# Side-chain swaps in a nanobody against a EutQ family protein

A leucine at the very end of the target chain marked the binding site, offering both a nonpolar side chain and a backbone available for hydrogen bonding. The target was an ethanolamine utilization EutQ family protein from Pseudomonadota, and the binder was a 124-residue nanobody. All structures and effects on binding were computed rather than measured.

Target sequence: MSSKPFQYKKQAIKDSQPSMNVAGVPAWLGDTFISADADKRICAGFFRLEKGNALNYSYDYEEMKIVVEGTFIISDDTGQKVTATVGDVLYFPSGSNIKFETPDHAIGFFCGQRVPL

Starting nanobody: EVQLVESGGGLVKPGGSLRLSCAASGFDGNFLMMAWFRQAPGKEREFVSAISLAGSTEYADSVKGRFTISRDNAKNSLYLQMNSLRAEDTAVYYCAASPTLPTRVDPPSKFGYWGQGTLVTVSS

Structure prediction before any mutation:
């Protein structure tokens, strides 16, 4: 049985991501890597938000996110609100309803257990 | 009001082709996942195919190689090209959509928006 090589994508934070195409919400979201085994599926990549209207998103899966550039303002429907900056980590459980905003721009790296984007 | 409206169904002989369309309106932005389901008489609604915003696709085994899903994000439209049609493909075909990504696409419960369906009959 041969080992599996790891994979590498240099400067992936700079890759173009598809627009979410929400009016007044400059947001882009895309997968960098997708694990092959559907029973152990993880999808990881970058989320970019620029100043504009808030992005609302309902999670039907588990996701972790780390802020890698700029500032997110993140709130949920339980009344929590945080200002998250570079190095801050967030956990979005399945069933959560999240509002994303930024005073300027923000980039997060995520890893989520869901079908590929 | 969000509406999904299917078209393109009809009667076709075995081995023939049809192209289904679904026009989405009233939703701000694009759905992250869109799908086709079908329901034959007396059977439960079953998964046919799904496509994500960025173009990742899934197909039920029974249609792989014969059906091709596509979407046009600028028009908020979903398509299904059905080739090499068989009698067992006879069903009402439904357009479905979700504003979020699911963990899997085959349960109908993962989709919150549905069209009224278009009938496809494959018969000699």
């Amino acid at each position: 049985m041969s080992s599996k090589p790891f994979q590498y994508k240099k400067q992936a934070i700079k890759d173009s991501q598809p627009s979410m195409n929400v009016a007044g919400v400059p947001a882009w979201l895309g997968d960098t890597f997708i694990s092959a085994d559907a029973d152990k599926r993880i999808c990881a990549g970058f989320f970019r938000l620029e100043k504009g209207n808030a992005l609302n998103y309902s999670y039907d899966y588990e996701e972790m996110k780390i802020v890698v550039e700029g500032t997110f303002i993140i709130s949920d429907d339980t009344g929590q609100k945080v200002t998250a900056t570079v190095g801050d980590v967030l956990y979005f459980p399945s069933g959560s309803n999240i509002k994303f905003e930024t005073p300027d721009h923000a980039i997060g790296f995520f890893c989520g257990q869901r079908v590929p984007l | 009001e969000v509406q999904l409206v299917e078209s393109g169904g009809g009667l076709v002989k075995p081995g023939g082709s049809l192209r289904l369309s679904c026009a989405a309106s009233g939703f701000d932005g694009n759905f992250l996942m869109m799908a086709w389901f079908r329901q034959a008489p007396g059977k439960e609604r079953e998964f046919v195919s799904a496509i994500s915003l960025a173009g990742s696709t899934e197909y039920a085994d029974s249609v792989k190689g014969r059906f091709t899903i596509s979407r046009d994000n600028a028009k908020n439209s979903l398509y299904l090209q059905m080739n090499s049609l068989r009698a067992e493909d006879t069903a009402v075909y439904y357009c479905a959509a979700s504003p979020t990504l699911p963990t899997r696409v085959d349960p109908p419960s993962k989709f919150g928006y549905w069209g009224q369906g278009t009938l496809v009959t494959v018969s000699s």

Numbering is sequential along each chain, not by an antibody scheme. In the starting model, the binder's CDR1 loop touched target N21, A23, Y57 and V115, while CDR2 met P116 and the terminal L117. CDR3 spanned target Y57, S58, D60, Y61 and the C-terminal tail.

## Round 1: P102→V and V105→L

Swapping P102→V and V105→L sharply reduced predicted binding. Both original CDR3 residues had rested against target V115, with P102 also making a backbone-to-backbone hydrogen bond there. The variant could not be placed reliably, so its contacts offered no explanation.

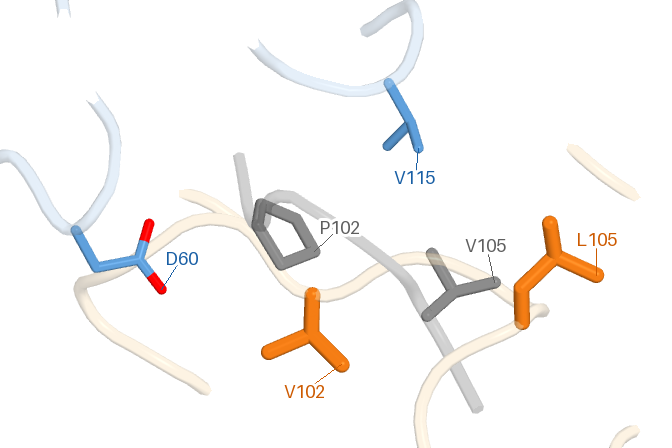
P102→V and V105→L near target D60 and V115, with old side chains in gray, new ones in orange and target residues in blue. Dashes in these pictures mark polar contacts in a single prediction; only those that persist from model to model count as bonds in the text.

## Round 2: L32→F, M33→Q and S56→D

The predicted effect of L32→F, M33→Q and S56→D was strongly negative. Binder L32 had contacted target Y57, M33 had met V115, and S56 had touched P116 and hydrogen-bonded to the L117 backbone. No dependable pose emerged, though glutamine and aspartate may have suited the nonpolar tail poorly.

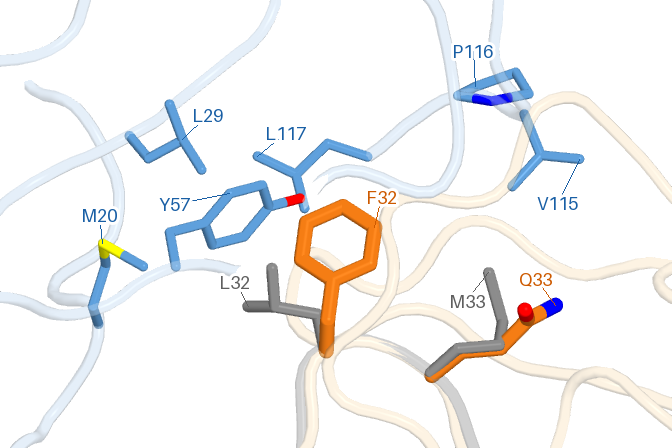
L32→F and M33→Q laid onto the earlier pose, near target Y57 and V115.

## Round 3: N30→Q and S56→W

With N30→Q and S56→W, predicted binding improved, and both swaps were carried forward. In CDR1, Q30 stayed against target N21 but lacked the asparagine's hydrogen bond. In CDR2, W56 gave up the bond to the target's L117 backbone and covered V115 as well as P116. Elsewhere, binder D28 lost its bond to target A23, and L101 its contact with V115. Burying nonpolar surface under the broad indole ring plausibly outweighed these losses, although neither swap was tested alone.

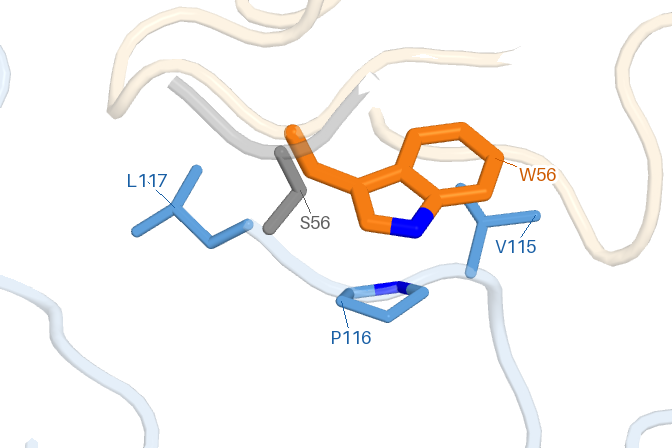
S56→W beside target V115, P116 and L117.

## Round 4: G29→Y, A54→L and V105→A

Together, G29→Y, A54→L and V105→A were computed to be unfavorable relative to the best design so far. Binder Y29 reached target V22, and L54 added P18 to its contact with L117, but the shorter A105 only grazed V115. Binder L101 also lost a backbone hydrogen bond to target Y57. These CDR3 losses may have cost more than the added contacts returned.

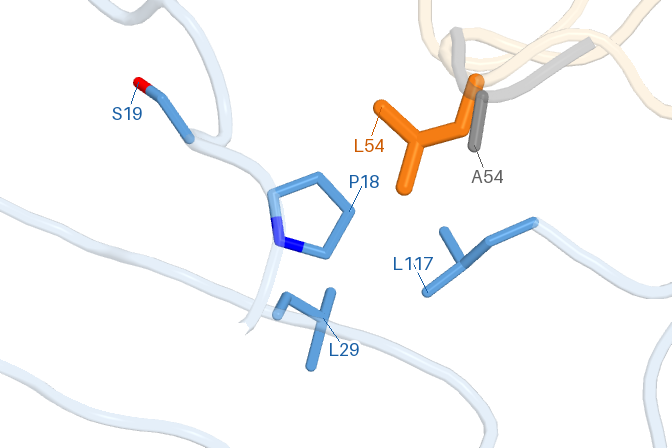
A54→L with target P18, S19, L29 and L117.

## Round 5: D28→F and P102→L

D28→F and P102→L were predicted to diminish binding greatly. Binder D28 had only brushed target V22 and A23, whereas P102 had held V115 through packing and a backbone hydrogen bond. Without a trustworthy pose, the loss could not be traced to either swap.

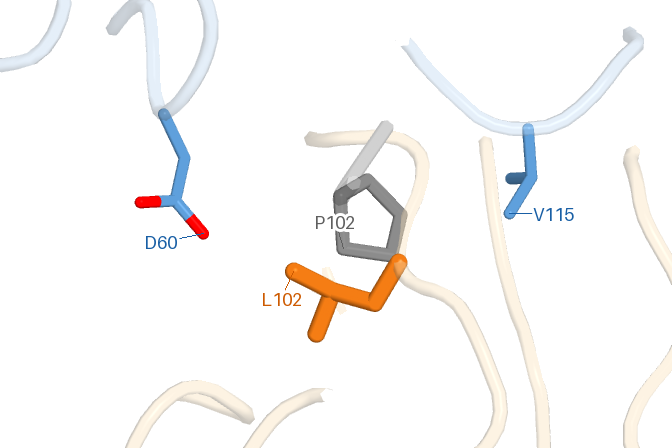
P102→L laid onto the earlier pose, beside target D60 and V115.

## Round 6: Q30→L, A54→P and L101→I

Combining Q30→L, A54→P and L101→I had a large negative predicted effect. Binder L30 scarcely reached target N21, while P54 kept L117 and I101 kept R114 and L117. Target Y57 lost both its hydrogen bond with the backbone of binder residue 101 and its packing with T100. Isoleucine branches close to the backbone and may have shifted this part of CDR3.

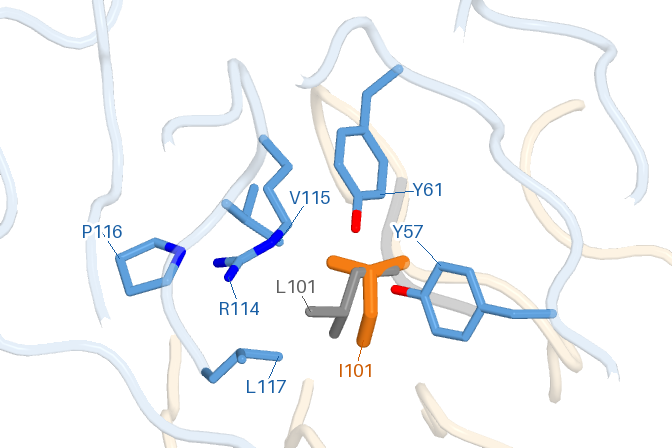
L101→I among target Y57, Y61, R114 and L117.

## Round 7: T100→I and R104→W

Predicted binding fell steeply with the CDR3 swaps T100→I and R104→W. Binder T100 had lain against target Y57 and S58, and R104 had hardly touched V115. Both swaps made the loop more hydrophobic, but the pose was too uncertain to show whether that mattered.

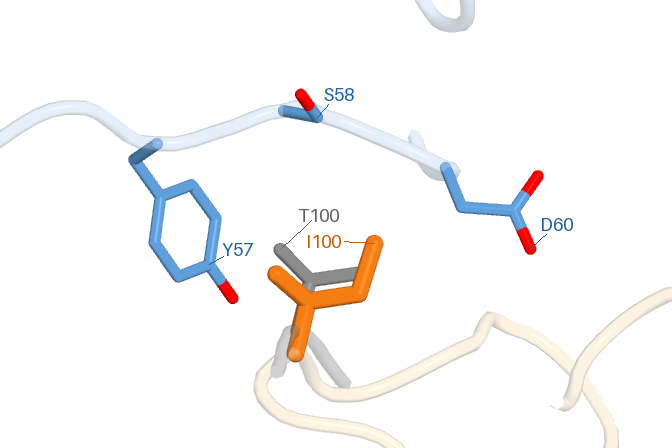
T100→I near target Y57, S58 and D60.

## Round 8: L32→D and M33→F

In CDR1, L32→D and M33→F were computed to be highly unfavorable. Binder L32 had leaned on target Y57, with M33 at the fringe of V115 and P116. The variant had no reliable placement. One possible cost was putting a charged carboxylate where leucine had met an aromatic residue.

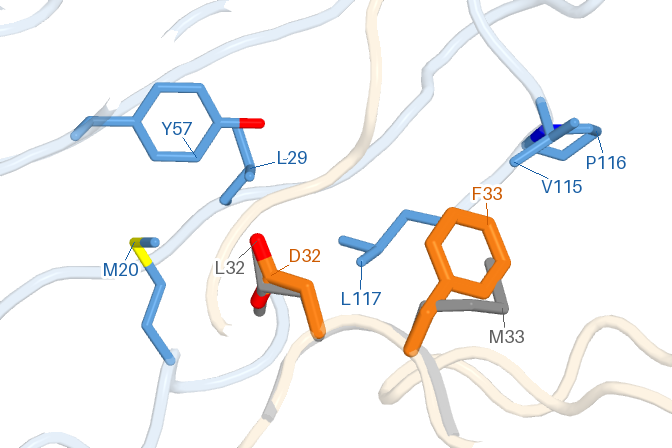
L32→D and M33→F laid onto the earlier pose, near target Y57, V115 and P116.

## Round 9: G29→L and L32→F

G29→L and L32→F left predicted binding much reduced. Neither new side chain held a steady target contact, so the packing of binder residue 32 against target Y57 disappeared. Binder F31 replaced Q30 against target N21, while S52 and L53 lost their packing with L117 and M20, respectively. The extra bulk in CDR1 may have displaced the neighboring loop.

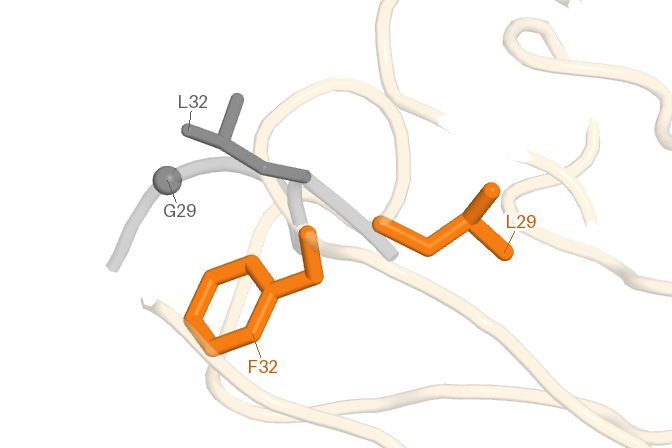
G29→L and L32→F, with the old binder laid onto the new pose and no target residue close enough to draw.

## Round 10: L32→D, L53→H and L101→F

For L32→D, L53→H and L101→F, the predicted effect was severely negative. These leucines, one in each binding loop, had packed against target Y57, against M20, and against R114 and L117, respectively. Disrupted packing was a plausible cause, but no credible pose was available to confirm it.

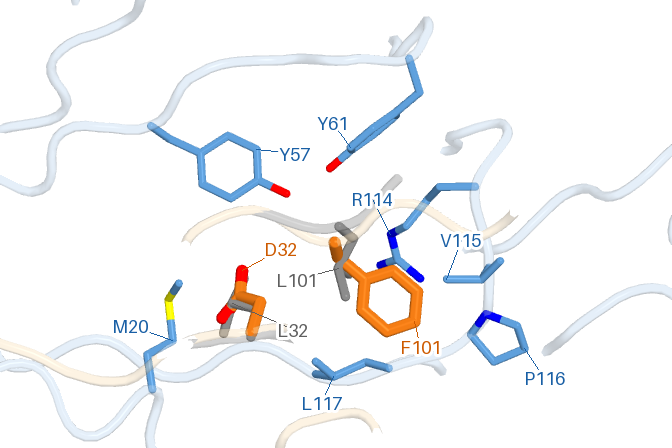
L101→F and L32→D laid onto the earlier pose, near target M20, Y57, R114 and L117.

## Round 11: G29→S and T100→K

Predicted binding was essentially unchanged by G29→S and T100→K, and neither was kept. Binder S29 stayed peripheral, just brushing target V22. K100 retained target S58 and exchanged Y57 for D60, while L101 lost its backbone bond to Y57. A positive charge near the acidic D60 may have offset those losses, although no salt bridge appeared.

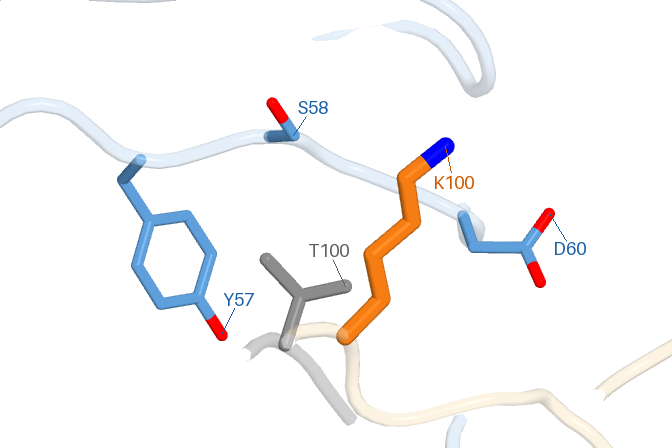
T100→K beside target Y57, S58 and D60.

## Round 12: D28→T and Q30→N

D28→T and Q30→N were computed to be roughly neutral and were not retained. Binder T28, like the aspartate, made only glancing contact with target A23. N30 kept the packing against target N21 and added a backbone-to-backbone hydrogen bond. This tolerance of asparagine hinted that the gain in round 3 owed more to W56 than to Q30.

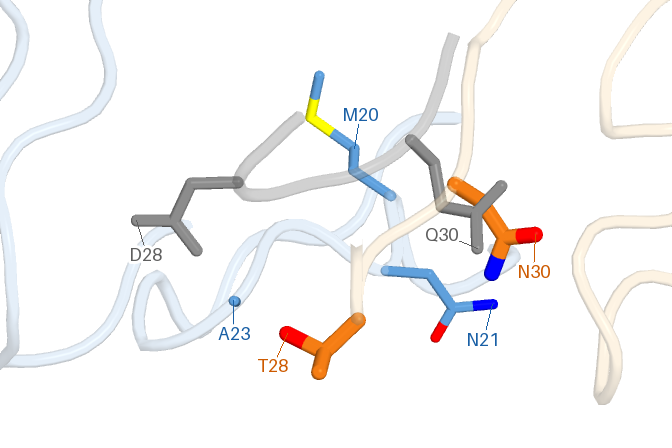
Q30→N and D28→T with target M20, N21 and A23.

## Round 13: A54→W and L101→W

Introducing A54→W and L101→W was predicted to diminish binding markedly. Binder W54 added target M20, and W101 spread across Y61 and the tail, hydrogen-bonding to the V115 and P116 backbones instead of Y57. However, binder Q30, S52 and L53 lost their packing against target N21, L117 and M20. The large rings appeared to gain contacts at their neighbors' expense.

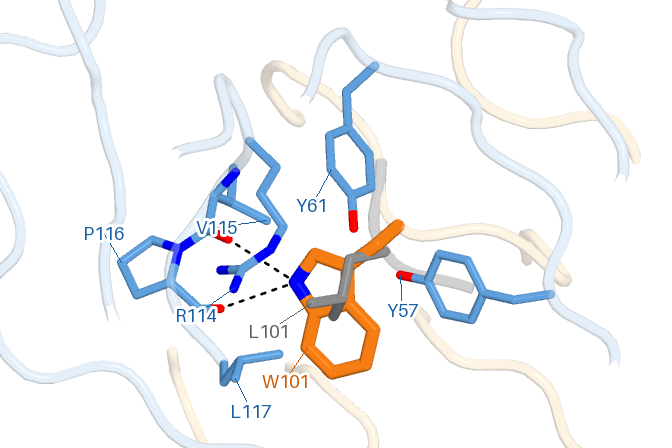
L101→W among target Y57, Y61 and R114 through L117.

## Round 14: L32→F and T103→R

L32→F with T103→R greatly reduced predicted binding. Binder F32 left target Y57 for M20, L29 and L117, and R103 left Y61 to pack and hydrogen-bond with Q113. Binder L53 lost target M20, and L101 lost its bond to Y57. The phenyl ring may have competed with L53 for space, though the arginine's share could not be separated.

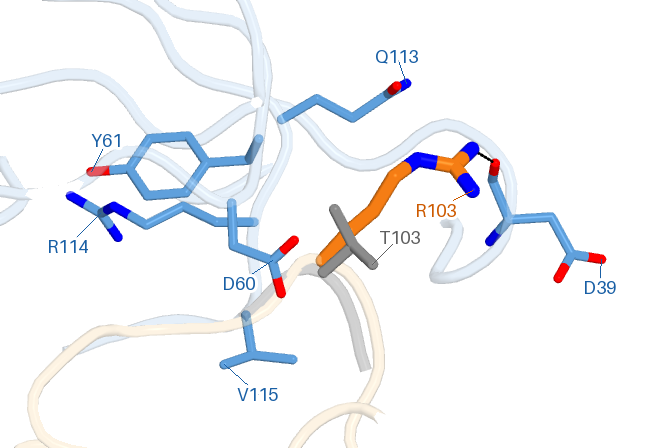
T103→R near target D60, Y61 and Q113.

## Round 15: Q30→N, P102→L and T103→S

Q30→N, P102→L and T103→S were predicted to boost binding, and this variant became the best design so far. Binder N30 added hydrogen bonding to its packing against target N21. L102 preserved the backbone bond to target V115 but now packed against D60. S103 gave up target Y61 and formed a hydrogen-bond network with D60 that involved both residues' backbones. Binder K110 also settled against that aspartate.

A small polar side chain beside a backbone freed from proline's ring may have let CDR3 fit around D60, but no swap was isolated. P102→L had also appeared in round 5, so that loss evidently depended on the surrounding sequence.

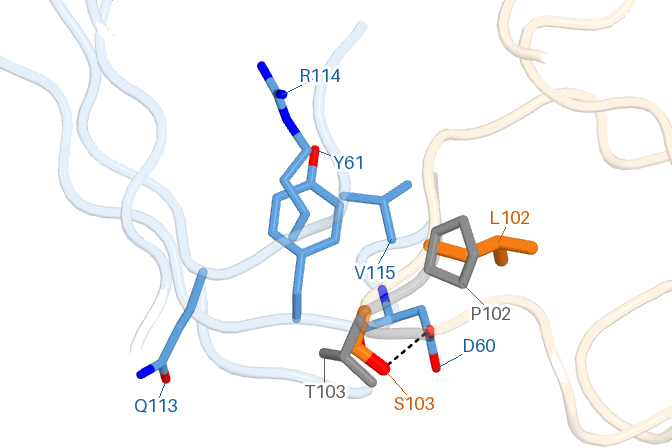
T103→S and P102→L with target D60, Y61 and V115.

## Round 16: W56→V and T100→N

Against the updated design, W56→V and T100→N were computed to be very unfavorable. Binder W56 had covered target V115 and P116, and T100 had adjoined Y57 and S58. The new contacts could not be established, but valine would be expected to cover much less of the tail than tryptophan.

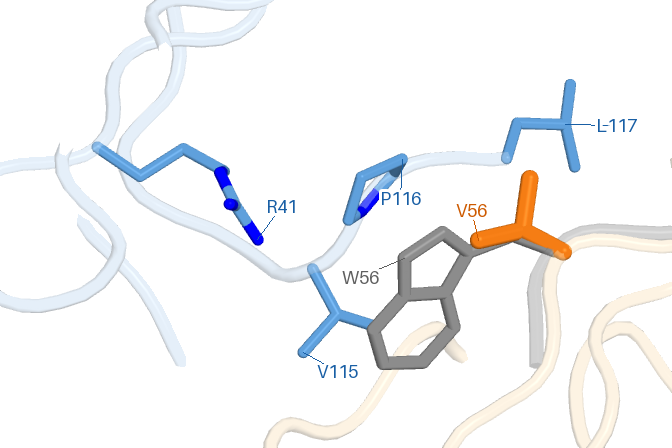
W56→V laid onto the earlier pose, near target R41, V115, P116 and L117.

## Round 17: A54→L and T100→K

The predicted effect of A54→L and T100→K was negative. Both positions kept their earlier partners, with L54 adding target P18 and K100 adding D60. Meanwhile, binder N30 lost its packing and backbone bond with target N21, and L53 lost M20. Read alongside rounds 4 and 11, this suggested that bulk at position 54 was the likelier problem.

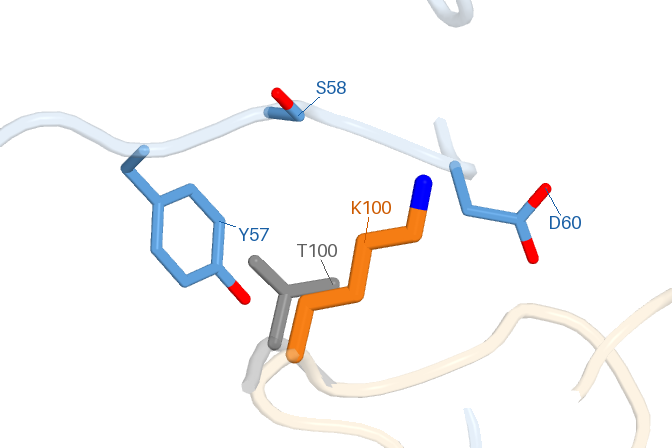
T100→K alongside target Y57, S58 and D60.

## Round 18: S52→T, L101→A and K110→D

S52→T, L101→A and K110→D reduced predicted binding by a wide margin. Binder T52 preserved the serine's interactions with target L117. A101 kept the backbone bond to target Y57 and touched Y61 but no longer reached R114 or L117, and A54 lost L117 too. D110 forfeited the lysine's salt bridge with target D60. Both the lost packing and the charge reversal probably contributed.

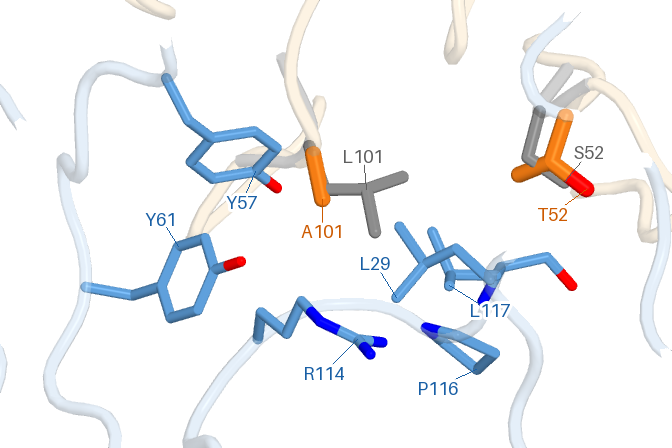
L101→A and S52→T near target Y57, Y61, R114 and L117.

## The final design and what the target wants

The best design overall came from round 15, and its predicted binding was greatly improved over the start, with a confidently modelled interface. It carried S56→W, P102→L and T103→S, position 30 having returned to asparagine.

Final nanobody: EVQLVESGGGLVKPGGSLRLSCAASGFDGNFLMMAWFRQAPGKEREFVSAISLAGWTEYADSVKGRFTISRDNAKNSLYLQMNSLRAEDTAVYYCAASPTLLSRVDPPSKFGYWGQGTLVTVSS

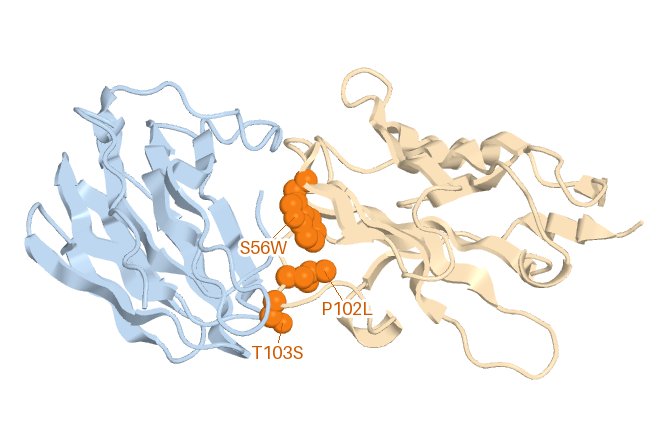
The whole final complex, with the target in pale blue, the binder in pale orange and the side chains changed by S56→W, P102→L and T103→S as orange spheres.

Because swaps always came in groups, preferences at single positions remain inferences. The predictions favored enclosing the target's tail, R114 to L117, with mostly nonpolar binder side chains: a broad aromatic at 56, leucine at 101, a small alanine at 54, and M33 and V105 beside target V115. Binder S52 and the backbone of residue 102 secured the tail through hydrogen bonds.

Around target D60, the predictions favored leucine at binder position 102, a small hydroxyl side chain at 103 and a positive charge at 110. Binder N30 supplied hydrogen bonds to target N21, L53 covered M20, and T100 and the L101 backbone held Y57.

The predictions disfavored every variant that replaced binder L32 or L101 or enlarged A54, although L32 was not among the final contacts. They also argued against adding bulk merely to reach more of the target, since new contacts often came with the loss of established ones at target M20, N21 or Y57.